# Substitutions in a minibinder against a GNAT family acetyltransferase

The target is a GNAT family acetyltransferase from *Undibacterium*.

Target sequence: MNLKLEACTLNDAAQLAELRVLAMRPSLERIGRFDAKRARQRLLQNFSTEYTRLIKLDGMLAGFLVLRPQDKDLLLDHFYLHPDFQQRGLGSAVIELVLAEADELGKIIHVGVLRDSDANRFYLRHSFVLREVGEFDNYYLRYPQADSRRCD

Starting binder sequence: MLTPEEFDPKELRRFVLFTLPEEASKYSSEELDRRLDPRNLTPEEREKYRRLIEDYKKHPGFDHAVV

Computed backbone of the complex, before any changes:
């Protein structure tokens, strides 16, 4: 299987908004907050081709992520797998690439996660630590491993 | 009867960082802290953030589907 992170274009925006709707629906319905129009708008109102990366598995669009610079740190703004590509270890393979990039840069990654989401366990498994608990979301950060390339 | 509640500076900053990342990226952390100090918000800015926060509560959007 060939996993690639690819550049995004503006032509991708509508497809990614629909992917977000599909990916978010179970979690938001569980808390009674799902609204497809607002789920699309949340992605589209801040859409950036520069920081958006398509997740391709054997040439198929399997998901996307948005990793933005934010002051001295990084914000993992979006990370979604299409339902057909979930439960296959793909999320772990992708996050390891993101973590390696953050380590090379020496930067903290921030992420917010809906409190009832399975993603909480996912981020905890990948070296993220809970920083704060909000009304709807948990807020995590991940410290770069101060290894190799920074400490030479 | 009601004015917009006084924003907790920490909570407002967190909201802006996670829901308005393009706006947040224009400023250093120090500049953002100054701009989002409740004492520095104009009435228009207070209403803008109040509306955005209330809309967010109707449709919280930070979840990731990665398992």
């Amino acid at each position: 299987m060939n996993l690639k992170l690819e550049a995004c274009t503006l032509n991708d925006a509508a497809q990614l908004a629909e992917l977000r709707v599909l990916a978010m629906r179970p979690s938001l319905e569980r808390i009674g907050r799902f609204d497809a129009k607002r789920a699309r708008q949340r992605l589209l109102q801040n859409f950036s081709t520069e920081y958006t990366r398509l997740i391709k598995l054997d040439g198929m669009l399997a998901g996307f992520l948005v990793l933005r610079p934010q002051d001295k740190d990084l914000l993992l703004d979006h990370f979604y797998l299409h339902p057909d590509f979930q439960q296959r270890g793909l999320g772990s393979a992708v996050i390891e690439l993101v973590l390696a990039e953050a380590d090379e840069l020496g930067k903290i990654i921030h992420v917010g996660v809906l409190r009832d989401s399975d993603a909480n366990r996912f981020y905890l498994r990948h070296s993220f630590v809970l920083r704060e608990v909000g009304e709807f979301d948990n807020y995590y950060l991940r410290y770069p491993q101060a290894d190799s390339r920074r400490c030479d | 009867m009601l004015t917009p509640e006084e924003f907790d500076p920490k909570e407002l900053r967190r909201f802006v960082l996670f829901t308005l990342p393009e706006e947040a990226s224009k400023y250093s952390s120090e500049e953002l802290d100054r701009r989002l100090d409740p004492r520095n918000l104009t009435p228009e800015e207070r209403e803008k953030y109040r509306r955005l926060i209330e809309d967010y509560k109707k449709h919280p959007g930070f979840d990731h589907a990665v398992v």

All structures and binding effects described here are computed predictions, not experimental findings.

## Step 1: R14K/F62L/D63E

Following R14K/F62L/D63E, the binder is predicted to bind far less tightly than the starting sequence, which remains the working design. Originally, binder R14 forms a salt bridge with target E132, F62 rests against target R42, G112, D137 and Y139, and D63 hydrogen-bonds to target S27 and S117. The variant has no reliable placement, so its contacts cannot identify the cause.

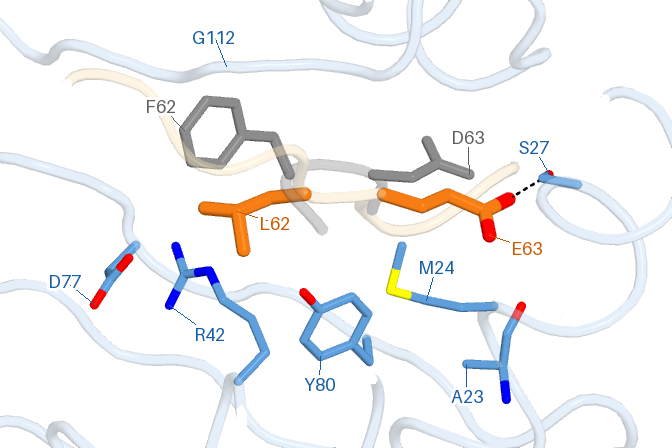
D63E and F62L near target M24, S27 and R42, with old side chains gray, new ones orange and target residues blue. Dashes in these pictures mark polar contacts in a single prediction; the text follows the consensus of the predictions, so the two can differ.

## Step 2: F18Y/D63E

F18Y/D63E leaves the predicted hold about as it was and is not retained. Tyrosine fills the same largely hydrophobic site as phenylalanine, among target L75, H110, V111, G112 and Y139. Glutamate keeps the hydrogen bonds to target S27 and S117, which shifts suspicion in step 1 toward R14K or F62L.

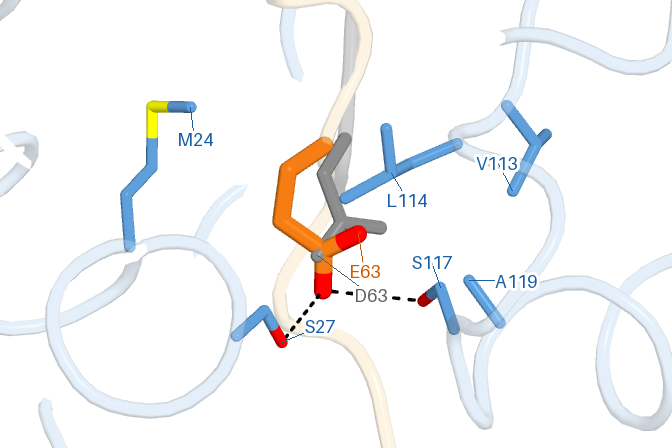
D63E beside target M24, S27 and S117.

## Step 3: P21V/K58R

Were the binder to take on P21V/K58R, the expected result would be a large loss of binding. Binder P21 nestles against target N46, R68 and L75, whereas K58 only grazes target R33. Losing proline's rigid ring may matter more, but the variant's position is too uncertain to tell.

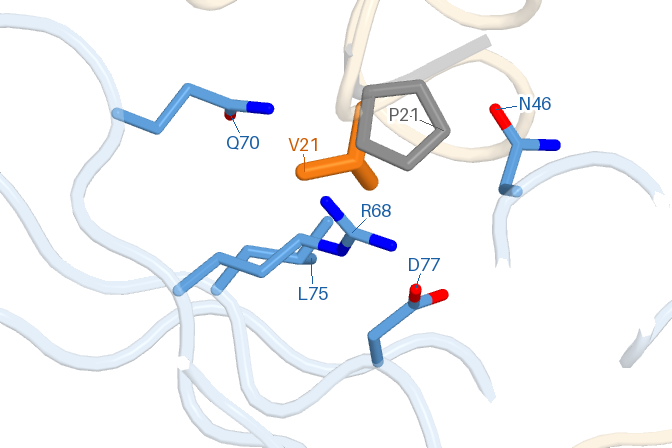
P21V, overlaid on the earlier pose, near target N46, R68 and L75.

## Step 4: D55G/D63I

The model predicts severely impaired binding for D55G/D63I, with no settled arrangement. Glycine removes the salt bridge from binder D55 to target R38 and may loosen the binder's fourth helix, while isoleucine brings branched bulk to position 63.

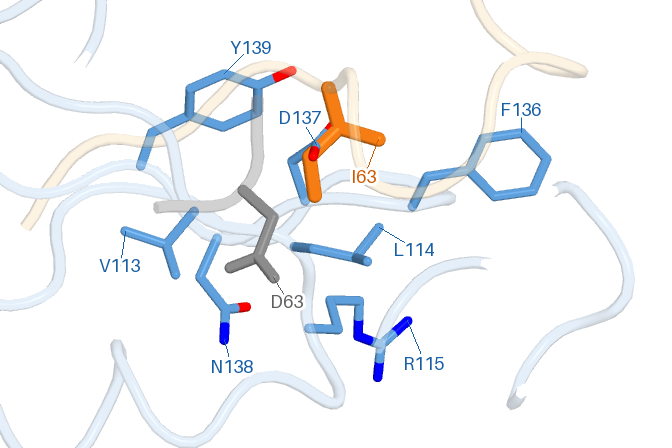
D63I, overlaid on the earlier pose, with target L114, F136 and D137.

## Step 5: F18L/E22Q/F62D

F18L/E22Q/F62D likely disfavors complex formation strongly, and no dependable complex emerges. Two aromatic rings that lie against target Y139 disappear, as does the charge pairing binder E22 with target R68. Aspartate at 62 could also be repelled by target D137.

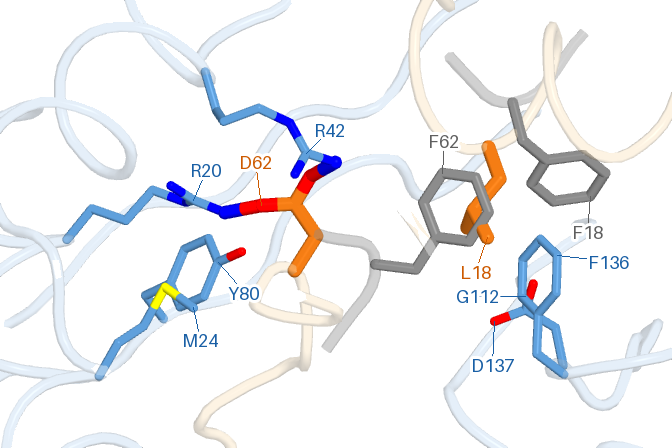
F62D and F18L with target R42, G112 and D137.

## Step 6: F18L/E22K/D63A

In the model, F18L/E22K/D63A renders the binder much less sticky toward the target, leaving its placement unresolved. Position 18 again loses its ring, lysine would confront target R68 with a like charge, and alanine lacks aspartate's hydrogen-bonding group. Their contributions cannot be separated.

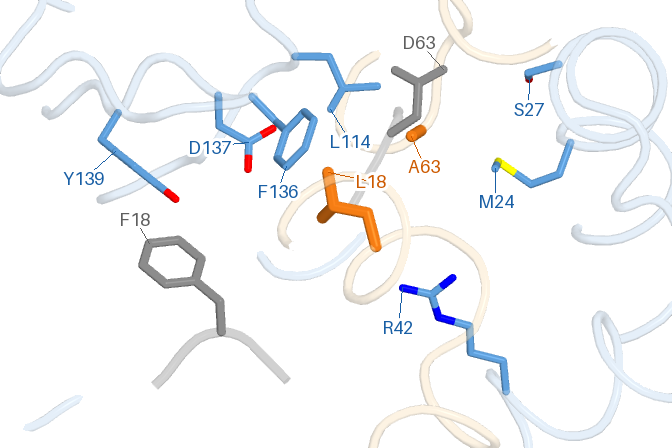
D63A and F18L with target M24, S27 and Y139.

## Step 7: P21F/A24V/D63N

Following P21F/A24V/D63N, the binder is expected to bind far more weakly, without a well-defined position. Binder A24 has no steady target contact, and asparagine preserves the size of D63. Phenylalanine crowding the proline's site by target L75 is a plausible but untested explanation.

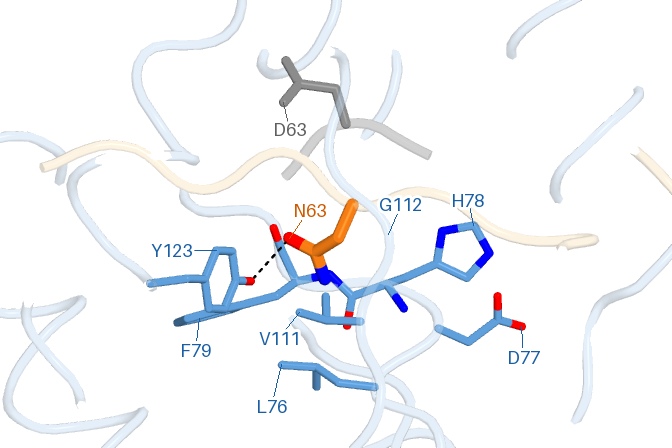
D63N with target D77, H78 and F79.

## Step 8: R14W/S25Y

R14W/S25Y leaves the computed hold much looser and the docking uncertain. Binder S25 makes no lasting contact, whereas R14 pairs with target E132 and leans on Y139. Tryptophan might keep the packing, but it cannot supply the charge.

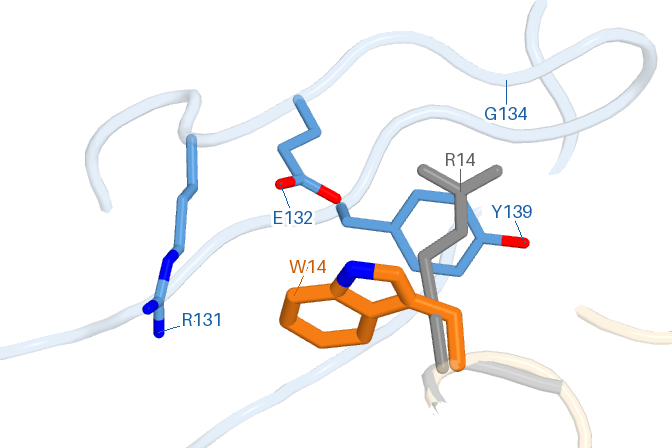
R14W, overlaid on the earlier pose, near target E132 and Y139.

## Step 9: K57L/V66T

With K57L/V66T, the predicted result would be a large loss of binding, again without a trustworthy complex. Binder K57 lies along target F136, and V66 sits among target F79, A119 and F122. Threonine resembles valine in shape, but its hydroxyl may be costly in that hydrophobic pocket.

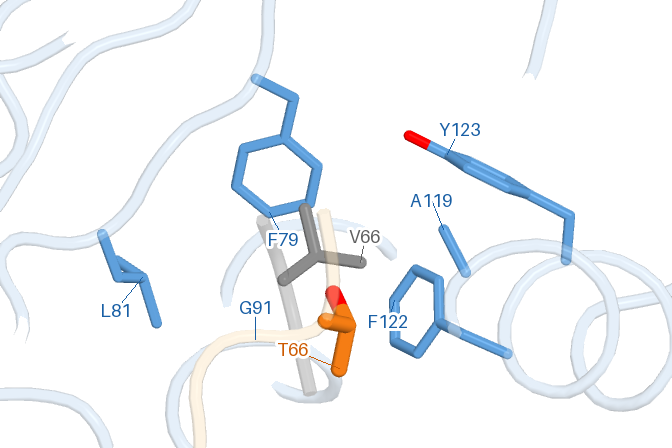
V66T among target F79, A119 and F122.

## Step 10: R14L/K57H

For R14L/K57H, the model indicates impaired binding, though less drastically. Leucine forfeits the salt bridge to target E132, and histidine replaces the lysine beside target F136. With no reliable placement, the milder loss goes unexplained.

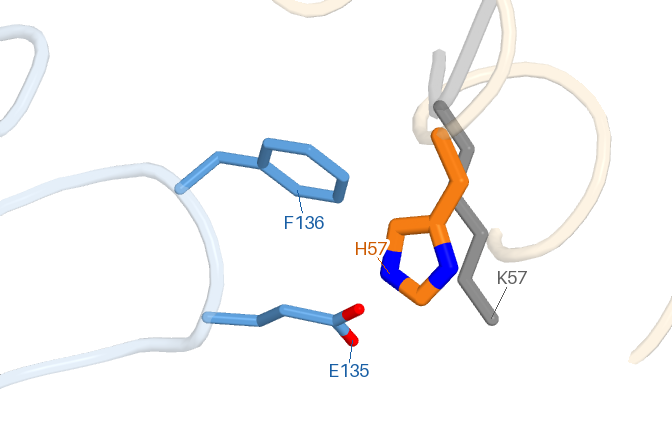
K57H beside target E135 and F136.

## Step 11: K10R/F18L/D55N

K10R/F18L/D55N likely disfavors complex formation heavily, yielding no convincing arrangement. Binder K10 has no steady partner here, while asparagine neutralizes the charge facing target R38. F18L again accompanies a large loss, suggesting that its site prefers a ring, although it is never tested alone.

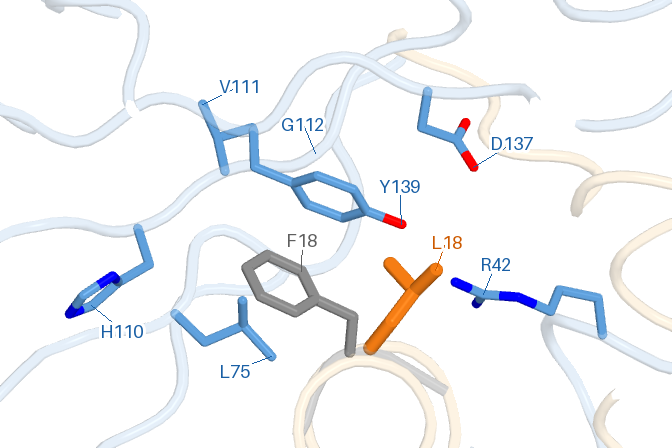
F18L, overlaid on the earlier pose, near target L75, H110 and Y139.

## Step 12: H59L/P60W

H59L/P60W makes the modelled binder far less sticky, and its position becomes indeterminate. Binder H59 rests against target R38, and P60 against target R33, L114 and F136. Tryptophan may both overfill that space and relax the loop's shape. The starting sequence is still the working design.

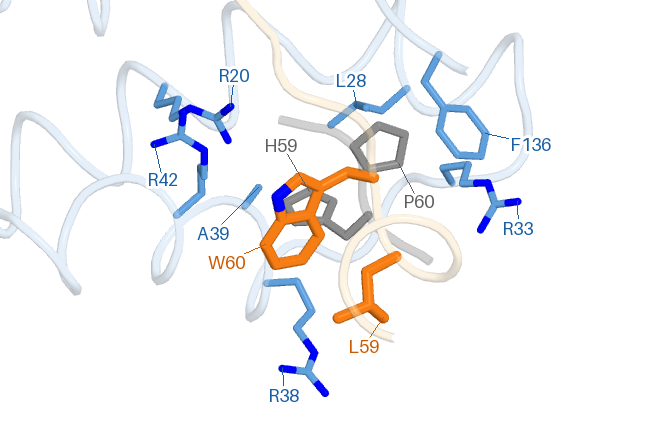
P60W and H59L near target R33, R38 and F136.

## Step 13: S29Y/D63G

Following S29Y/D63G, the binder is predicted to bind far more tightly, and this variant becomes the working design. Binder S29 only hydrogen-bonds to target D71; tyrosine spreads across target Q70, D71 and D73 and hydrogen-bonds to D73 and H110. Glycine gives up the bonds to target S27 and S117 but keeps a backbone bond to Y80, so the acid is evidently dispensable. Its flexibility may help the loop settle, as binder H59 gains a hydrogen bond to target R38 and H64 reaches target V111. Either substitution could drive the gain.

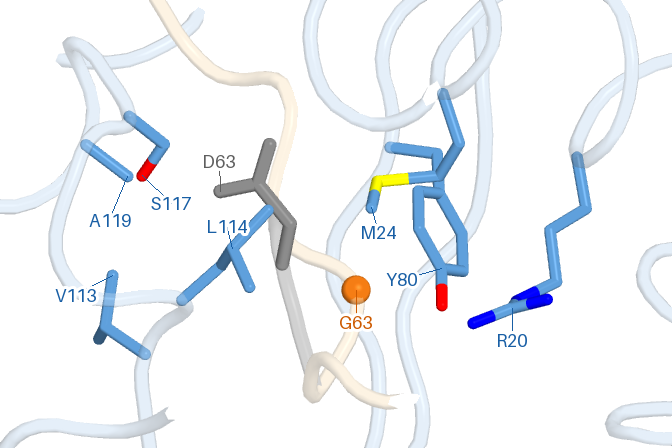
D63G near target M24, Y80 and S117.

## Step 14: Y29S/H59F

Y29S/H59F leaves the predicted hold looser than the working design's and is discarded. Serine still bonds to target D71 but loses tyrosine's packing and its bonds to D73 and H110. Phenylalanine trades histidine's hydrogen bond to target R38 for added contact with D35. The smaller footprint at 29 is a possible cause.

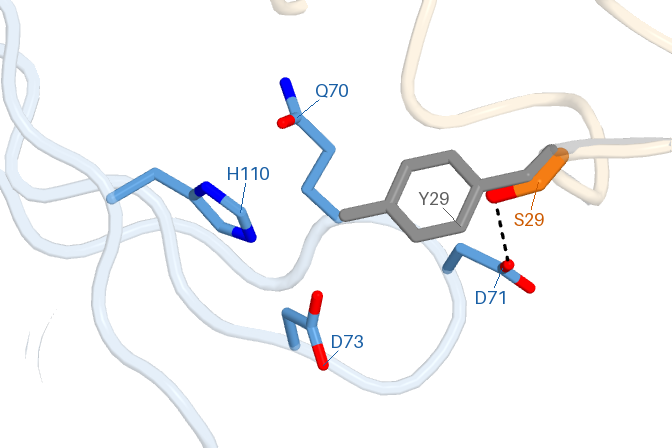
Y29S beside target Q70, D71, D73 and H110.

## Step 15: Y29L/F62M

Were the binder to adopt Y29L/F62M, essentially no change in binding would be expected, so the working design stands. Methionine matches phenylalanine's contacts with target G112, D137 and Y139. Leucine, unlike serine, keeps some packing against target D71, suggesting that bulk matters more than tyrosine's hydrogen bonds. New salt bridges, from binder K10 and E22 to target E132 and R68 respectively, may also compensate.

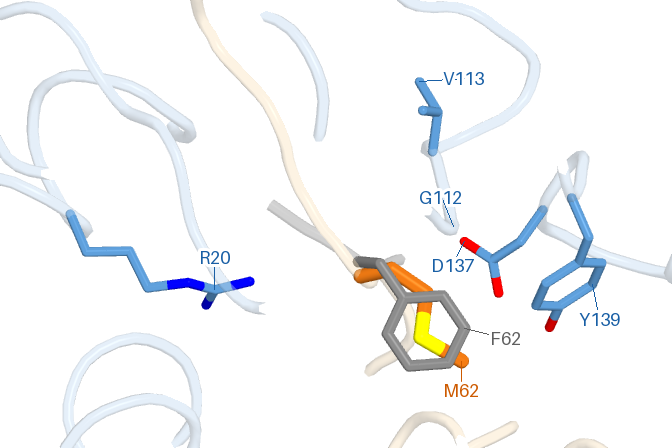
F62M near target G112, D137 and Y139.

## Step 16: F18Y/H59F/F62L

The model predicts improved binding for F18Y/H59F/F62L, and all three substitutions enter the working design. Y18 keeps its site apart from target H110, F59 lies against target D35 and R38, and L62 preserves phenylalanine's contacts. Binder E22 also touches target N46 and regains its salt bridge to R68, lost in step 13. No single substitution can be credited, but tolerance of F62L and H59F here points toward R14K in step 1 and Y29S in step 14.

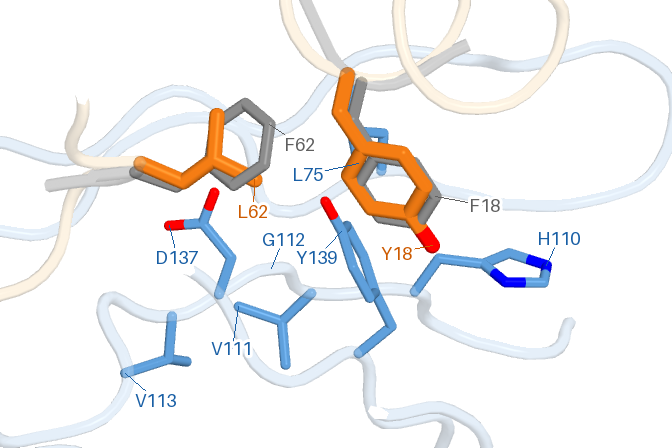
F18Y and F62L among target L75, G112, D137 and Y139.

## Step 17: K57H/A65K

K57H/A65K likely leaves complex formation about unaffected and is not carried forward. Histidine keeps contact with target R33 and F136 but loses the working design's salt bridge to E135. Lysine at 65 preserves alanine's backbone bonds to target F79 and L81 and adds a salt bridge to D118, so the changes may offset each other. Tolerance of K57H makes R14L the likelier cause in step 10.

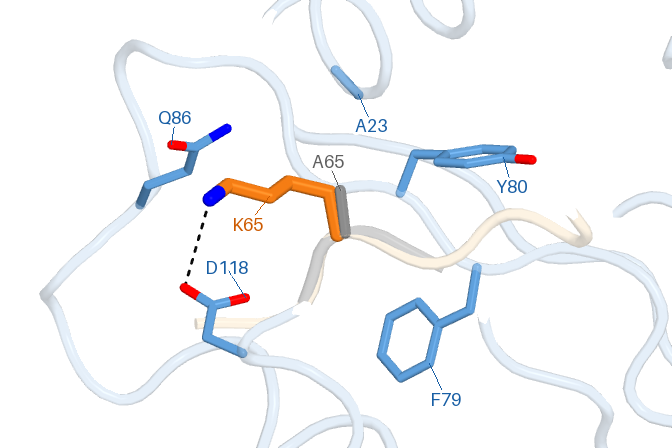
A65K near target A23, Q86 and D118.

## Step 18: R14E/Y56I/G63F

R14E/Y56I/G63F renders the binder far less sticky in the model, with no credible placement, and is rejected. Glutamate would face the like-charged target E132, and isoleucine cannot reproduce binder Y56's hydrogen bond to target D137. Phenylalanine may crowd target R20, M24 and Y80, which glycine only brushes.

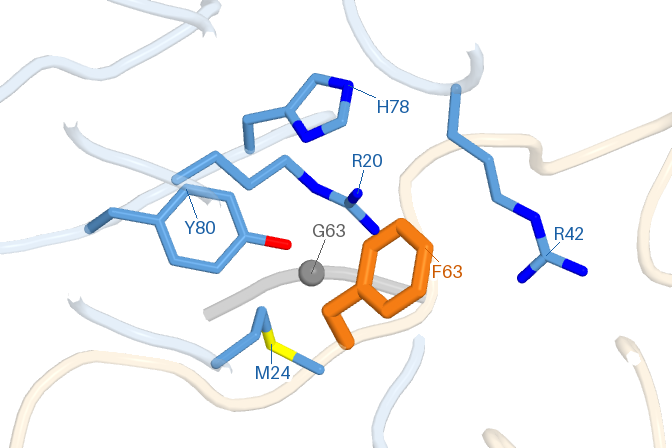
G63F near target R20, M24 and Y80.

## The final design and what the target favors

The best design is that of step 16, carrying F18Y/S29Y/H59F/F62L/D63G. It has a confidently modelled interface and is predicted to bind far better than the starting sequence.

Final binder sequence: MLTPEEFDPKELRRFVLYTLPEEASKYSYEELDRRLDPRNLTPEEREKYRRLIEDYKKFPGLGHAVV

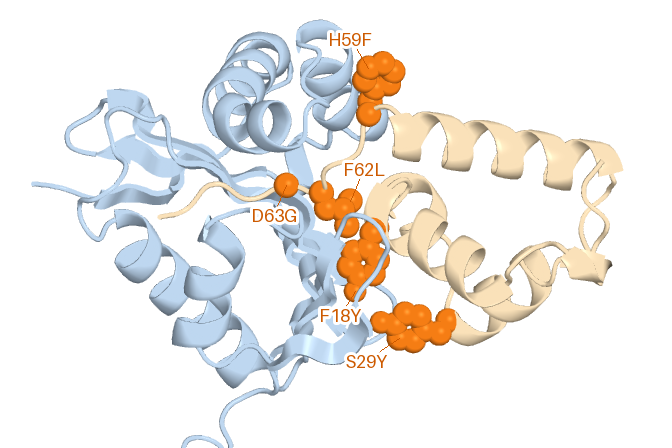
The final complex, with the target pale blue, the binder pale orange and side chains that differ from the start as orange spheres.

The predictions favor arginine at binder position 14 opposite target E132, an aromatic ring at 18 by target L75 and Y139, and tyrosine or leucine at 29 against target D71. Acids at 22 and 55 complement target R68 and R38, and Y56 bonds to target D137.

In the binder's terminal loop, the predictions favor a ring at 59, phenylalanine, methionine or leucine at 62, and glycine at 63. Binder H64 bonds to target Y123, the backbone at 65 pairs with target F79 and L81, and V66 fills a hydrophobic pocket.

Since every substitution is tested in combination, the cautions are inferences. The predictions argue against replacing R14, D55, P21 or P60, and against leucine at 18, an acid at 62, large hydrophobic groups at 63 or a polar side chain at 66.